Nanobody mutants against GamL

The target is the host nuclease inhibitor GamL: MNAYLTYDRIEDRRWVEQQLDDEKEKWIDDRAQKIIDMMPKEPSGLFHFTIPIDSSPYEGLRSDKAGEAYNDFISAVAYAQAEYDWEHRTGCPF

The starting nanobody, numbered sequentially along its chain, is: EVQLVESGGGVVQPGGSLRLSCAASGFKVRYASSYWYRQAAGIERELIASIYLQGSIEYVKSVKGRFTISRDNSENTMYLQMNSLRAEDTGLYYCATHIYSRRSGRDERHWGQGTLVTVSS

The predicted pose of the binder on its target:
Amino acid sequence: MNAYLTYDRIEDRRWVEQQLDDEKEKWIDDRAQKIIDMMPKEPSGLFHFTIPIDSSPYEGLRSDKAGEAYNDFISAVAYAQAEYDWEHRTGCPF
Amino acid sequence: EVQLVESGGGVVQPGGSLRLSCAASGFKVRYASSYWYRQAAGIERELIASIYLQGSIEYVKSVKGRFTISRDNSENTMYLQMNSLRAEDTGLYYCATHIYSRRSGRDERHWGQGTLVTVSS
């Protein structure tokens, strides 16, 4: 009796766990995108400086290398925060 | 597993058009930054078009106004529409994506295998 219930429960748990994992990943992806959308659109937006009109220390921040690096940075930060938000969303005391 | 499969390359006359497709699996393109690169014989692979995570699009000067990068989230596919093609556009075209990996805790770059575009008179 318990063996049958355990076997059926294992199959049901695998299916349920897969659905919960899919829901979690979607939630985290959606949350991370919301965080990304609140961050500066360009890397220069992370810094507010008074710059003389005839020179700009941030022209290098408009390179394609800087753009790729900035997108990787905001992705990593947003996902770290989204995962933290997920864990604290469940109300688990700890 | 992340996979990117390019298609749509071929032989075209100067001034012609081609549309490249990049079908993605293992992730959703809406949550990733997307890129097109090209590589001509004997030179390094060159970034030519980008869609960033916040939706902004950039092109290298040599293709701006002629090429259009786009994506279709419902088809999970990225595209490059190439118009007014020139001989110097000949090369292998690669799609690429940067996606967050929960395993590594950072974005990882993934490449397609490339599709050949030949512009010949």

Every structure and every effect on binding described here is a computed prediction, not a measurement.

1. Briefly: what do the nanobody mutations L53T and D107N together do to binding? Prediction: they impair it, so the starting design remains the incumbent, the best so far. In CDR2, L53 rests against target I36, N71, I74 and S75. In CDR3, D107 hydrogen-bonds to target S75 but lies near the like-charged target D72. The mutant cannot be placed reliably. Shorter, more polar threonine may cover the isoleucines poorly, but this pair does not separate the mutations.

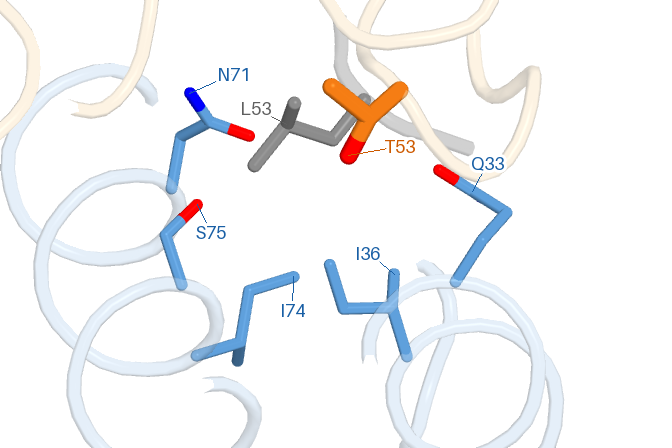
L53T beside target Q33, I36, N71, I74 and S75, with the old side chain gray, the new one orange and target residues blue. Here and below, any dashes link polar atoms that lie close in one sampled model; the text counts only contacts that most of the models share.

2. Does R102Y leave the nanobody binding better or worse than the incumbent? Prediction: far worse, and it is dropped. This CDR3 arginine forms salt bridges with target E25 and E83, despite the nearby positive charge of target K24. No dependable binding geometry emerges with tyrosine, plausibly because a neutral ring cannot complement those acids.

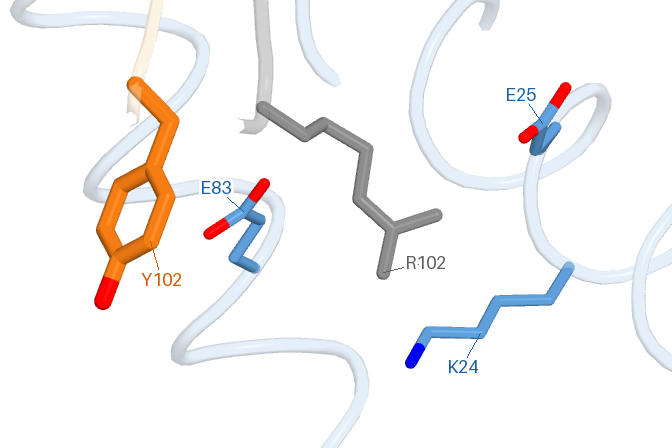
R102Y, laid onto the earlier design's pose, near target K24, E25 and E83.

3. What is the consequence of Y31K with D107N for target engagement? Prediction: probably weaker engagement, so neither is kept. In CDR1, Y31 lies against target D29 and D30 and hydrogen-bonds to the latter. Lysine might seem suited to these acids, but it lacks the ring's broad surface. That explanation is tentative, since D107 also changes and the mutant's placement is uncertain.

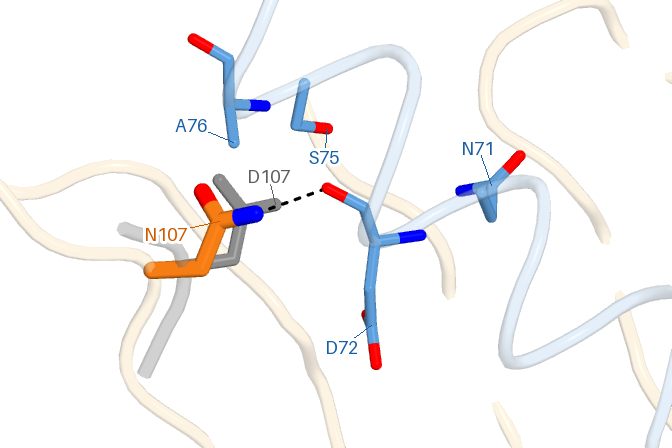
D107N with target N71, D72, S75 and A76.

4. How do Y52N and S56T, both in CDR2, affect binding? Prediction: they improve it, and this mutant becomes the incumbent. Y52 sits against target G67 and N71, whereas N52 only grazes the latter. Position 56 brushes target K41 before and after. Nanobody Y35 and Y37 lose contact with target E68, and nanobody L47 with target D64. These losses do not explain the gain.

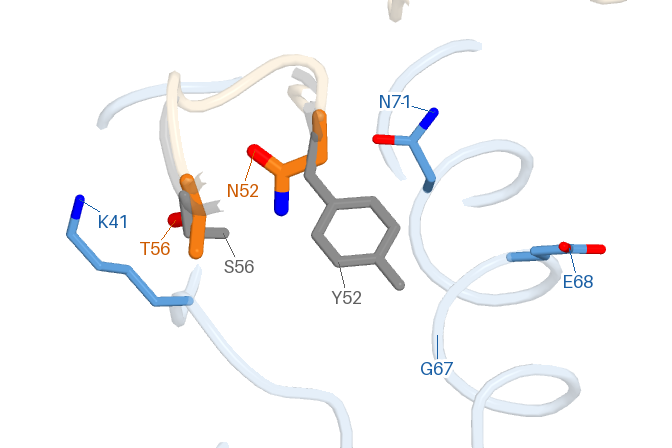
Y52N and S56T with target K41, G67, E68 and N71.

5. Is binding better or worse with S33A in CDR1? Prediction: worse, so serine stays. Its hydroxyl hydrogen-bonds to target N71, while alanine makes no lasting contact. Losing a polar group here may outweigh the contacts gained elsewhere, from nanobody H98 to target N71 and from nanobody R109 to target D72.

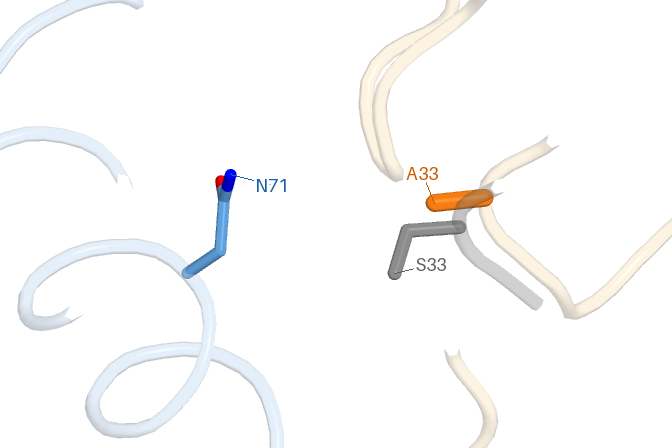
S33A beside target N71.

6. What follows for engagement from R30S with R102H? Prediction: probably much weaker engagement, and the incumbent stands. R30 in CDR1 only skims target D30 and Q33, while R102 forms a salt bridge with target E25. The mutant has no trustworthy placement. Given R102Y, the shorter, mostly neutral histidine is the likelier cause, although R30S also removes a positive charge.

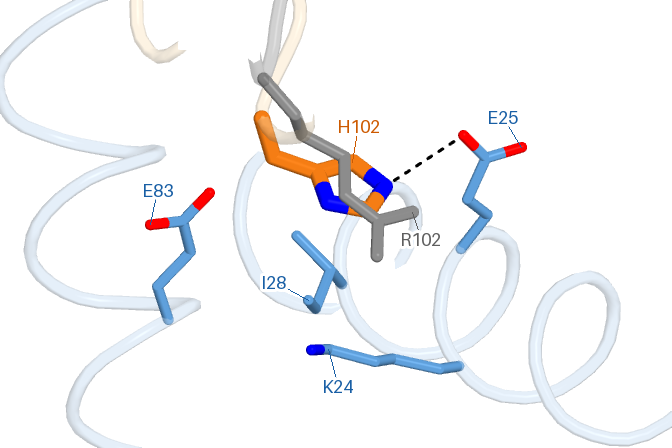
R102H with target K24, E25, I28 and E83.

7. Briefly: what do H98R and I99R in CDR3 do to binding? Prediction: they improve it, and both are carried forward. At position 98, a hydrogen bond to target D72 becomes a salt bridge. Where I99 has no stable partner, R99 pairs with target D29 and hydrogen-bonds to target Y79. Nanobody R102 also gains a bridge to target E83, while nanobody S33 loses its bond to target N71. Long, positive side chains appear to suit these acidic helices, though neither mutation can take sole credit.

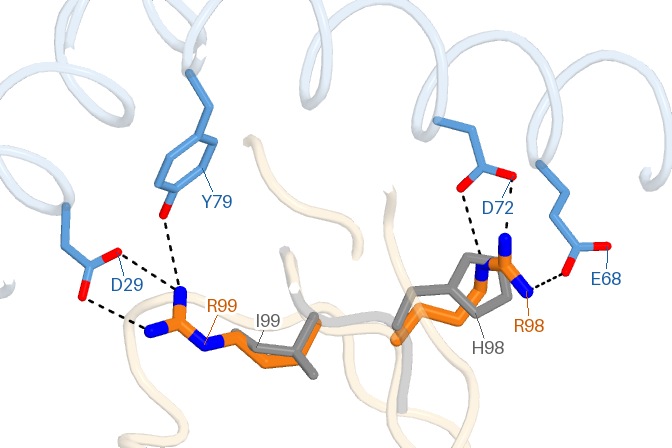
H98R and I99R with target D29, E68, D72 and Y79.

8. Does R99Y bind better or worse than the incumbent? Prediction: worse, so R99 is retained. Tyrosine gives up the links to target D29 and Y79 without finding a replacement, and the nanobody's L53 backbone loses its hydrogen bond to target N71. Neither isoleucine nor tyrosine engages steadily here, suggesting that charge and reach matter more than bulk.

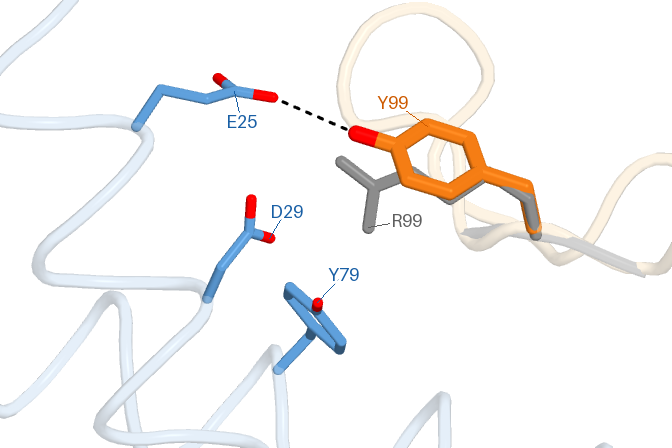
R99Y with target E25, D29 and Y79.

9. What does Q54W in CDR2 mean for engagement? Prediction: probably no change, and Q54 stays. Glutamine hydrogen-bonds to the backbone of target I36, M39 and P40. Tryptophan keeps the first two bonds and adds packing against target P40 and Y70, while nanobody L53 loses its backbone bond to target N71. The extra packing may roughly repay the lost hydrogen bonding.

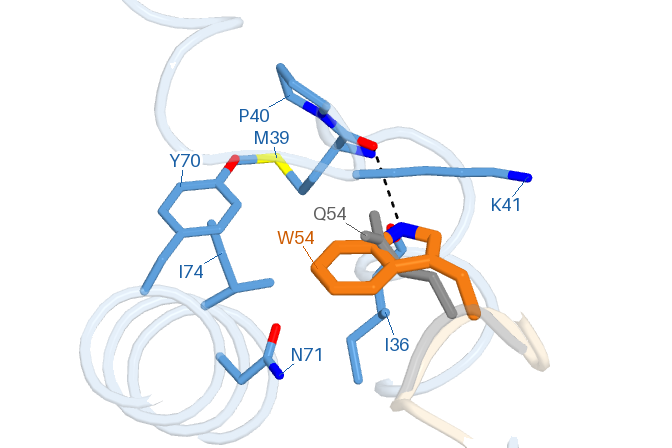
Q54W with target I36, M39, P40, K41, Y70, N71 and I74.

10. How does Y100E in CDR3 affect binding? Prediction: it impairs it greatly, and is discarded. Y100 leans against target Y79, and with glutamate the complex cannot be modelled with confidence. The likely cost is twofold: aromatic packing disappears, and a negative charge approaches an already acidic surface.

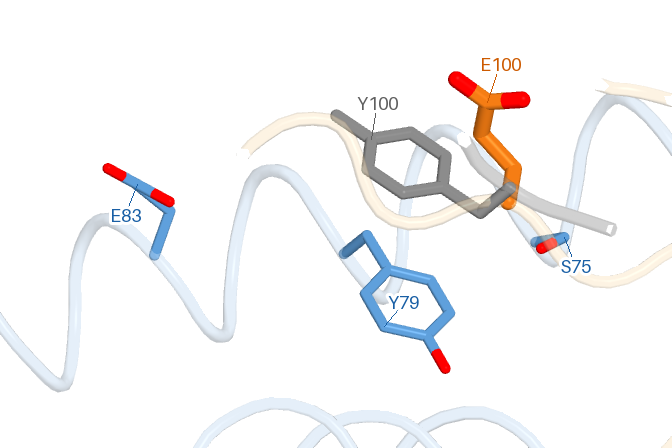
Y100E with target S75, Y79 and E83.

11. Do L53T and R109Y leave binding better or worse? Prediction: far worse, so neither is kept. T53 retains a backbone hydrogen bond to target Q33 but loses the one to target N71, along with leucine's packing against target I36 and S75. In CDR3, Y109 forfeits arginine's salt bridge to target E68 and finds no regular partner. Nanobody R99 and D107 lose hydrogen bonds too. Either mutation, or both, could be responsible.

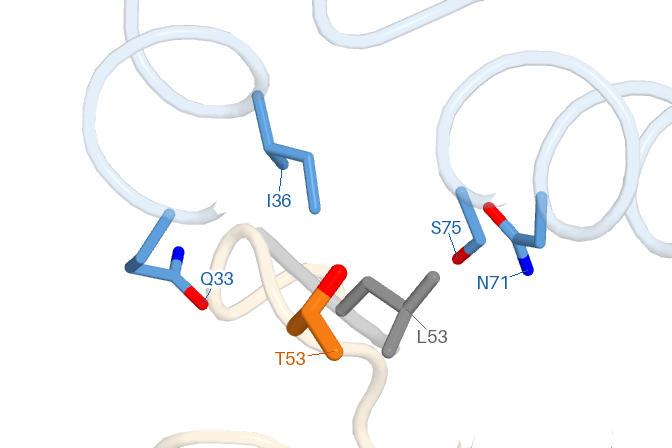
L53T with target Q33, I36, N71 and S75.

12. What is the consequence of R30K with D107R for engagement? Prediction: probably no change, so the incumbent holds. Position 30 remains at the fringe of the interface. R107 replaces an unfavorable charge pairing with salt bridges to target E68 and D72. Meanwhile, nanobody L53, Q54 and R99 lose contacts with target S75, I74 and Y79, respectively. Attractive new bridges may thus be offset by a looser fit elsewhere.

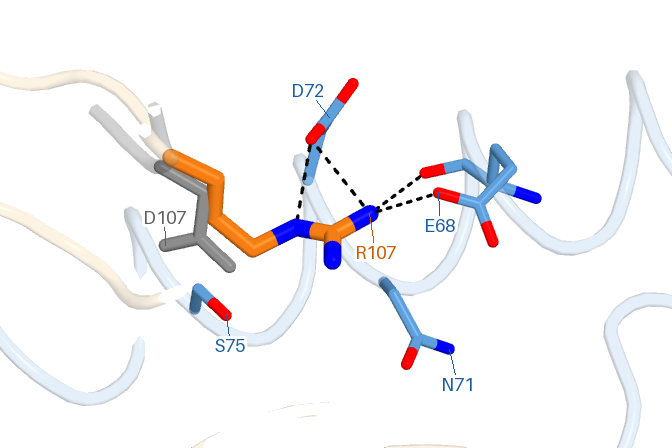
D107R with target E68, N71, D72 and S75.

13. Briefly: what do Q54V and R98H do to binding? Prediction: they impair it severely, and both are dropped. The mutant's position on the target is unresolved, so only the old contacts offer clues. Valine's side chain cannot reproduce glutamine's hydrogen bonds to the target backbone, and histidine is unlikely to sustain the salt bridge to target D72. Their shares of the loss are unknown.

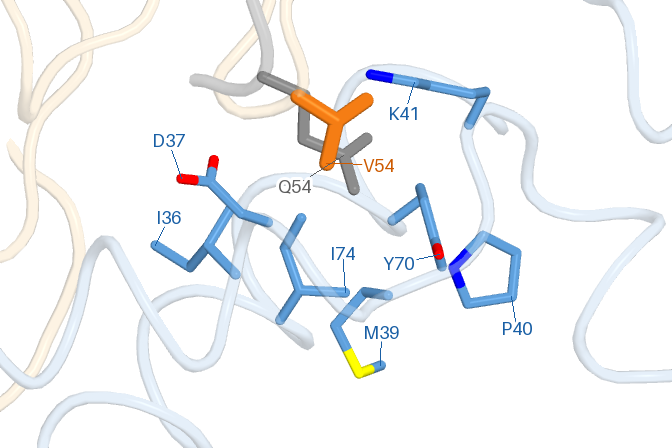
Q54V with target I36, D37, M39, P40, K41, Y70 and I74.

14. Is binding better or worse with Y31D and Y100L? Prediction: far worse, and both tyrosines stay. No reliable complex emerges. Aspartate would put a negative charge beside target D29 and D30, while leucine would remove the ring that meets target Y79. Repulsion and poorer packing are both plausible causes.

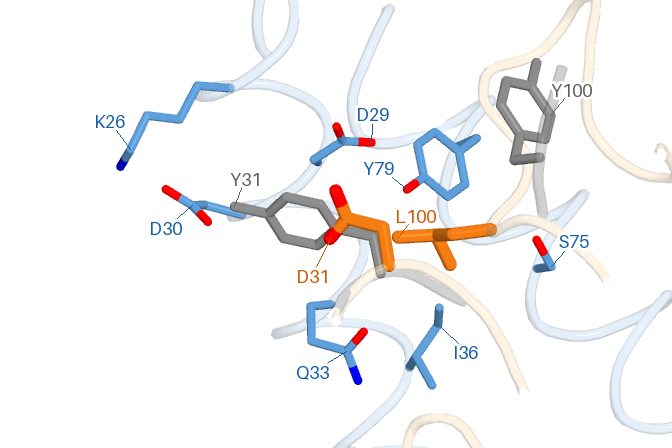
Y31D and Y100L, laid onto the earlier design's pose, with target residues including D29, D30, Q33 and Y79.

15. What does D107N alone mean for engagement? Prediction: probably no change, and D107 remains. Asparagine removes the like charge near target D72 and hydrogen-bonds to that residue's backbone instead of to target S75. Nanobody Y100 and R102 gain packing, while its L53 and R99 lose contacts. This apparently even trade points to L53T and Y31K as the liabilities in mutants 1 and 3, although those have a different background.

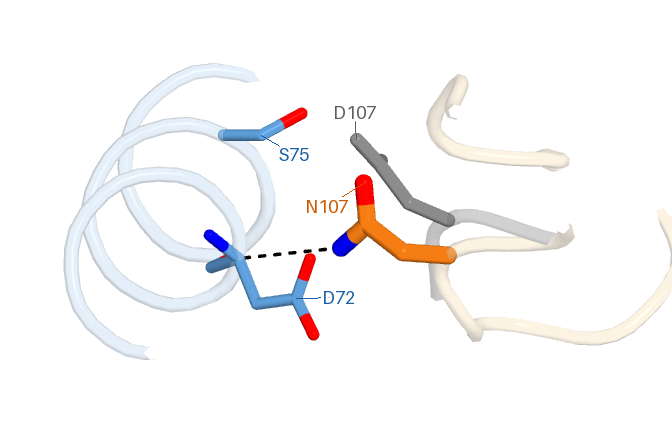
D107N with target D72 and S75.

16. How does S33R affect binding? Prediction: it improves it, making this mutant the incumbent. S33 by now has no persistent contact. Arginine forms salt bridges with target E68 and D72, hydrogen-bonds to the former's backbone and lies against target N71. Nanobody Y35 also re-engages target E68, though nanobody R102 loses its bridge to target E83. Unlike serine or alanine, arginine seems to have the length and charge to use this acidic patch.

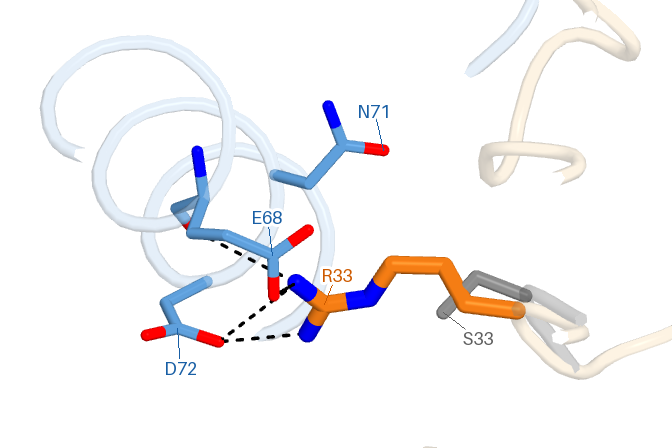
S33R with target E68, N71 and D72.

The best design overall carries S33R, Y52N, S56T, H98R and I99R. Its interface is modelled with confidence, and it is predicted to bind far better than the start.

Its sequence is: EVQLVESGGGVVQPGGSLRLSCAASGFKVRYARSYWYRQAAGIERELIASINLQGTIEYVKSVKGRFTISRDNSENTMYLQMNSLRAEDTGLYYCATRRYSRRSGRDERHWGQGTLVTVSS

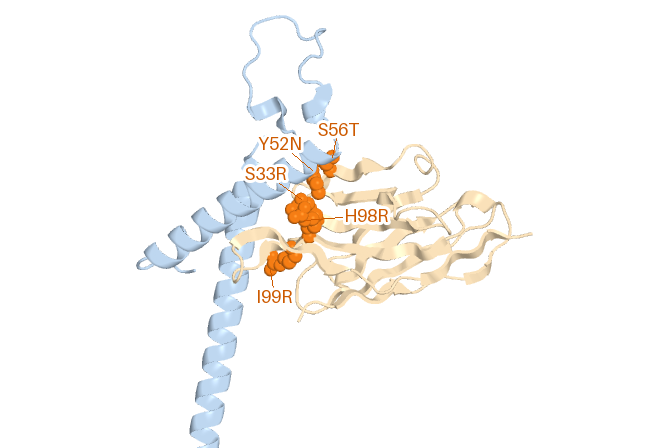
The whole final complex, with the target pale blue, the nanobody pale orange and the side chains that differ from the start as orange spheres.

Against GamL, the predictions favor long, positive side chains facing its acidic helices: nanobody R33 and R98 at target E68 and D72, and nanobody R99 at target D29. They also favor keeping nanobody R102, although its salt bridges are absent from the final model and may not fully explain its value. Added charge is no guarantee, since the mutant carrying D107R only ties.

Around these charges, the predictions favor tyrosines at nanobody positions 31 and 100, against target D29 and D30 and target Y79 respectively, and leucine at nanobody position 53, against target I36. Nanobody position 54 suits a hydrogen-bond donor that reaches the target backbone, either glutamine or tryptophan. The changes to avoid, several seen only in pairs, are acids in place of those tyrosines, short branched residues at 53 or 54, and neutral replacements for the interface arginines.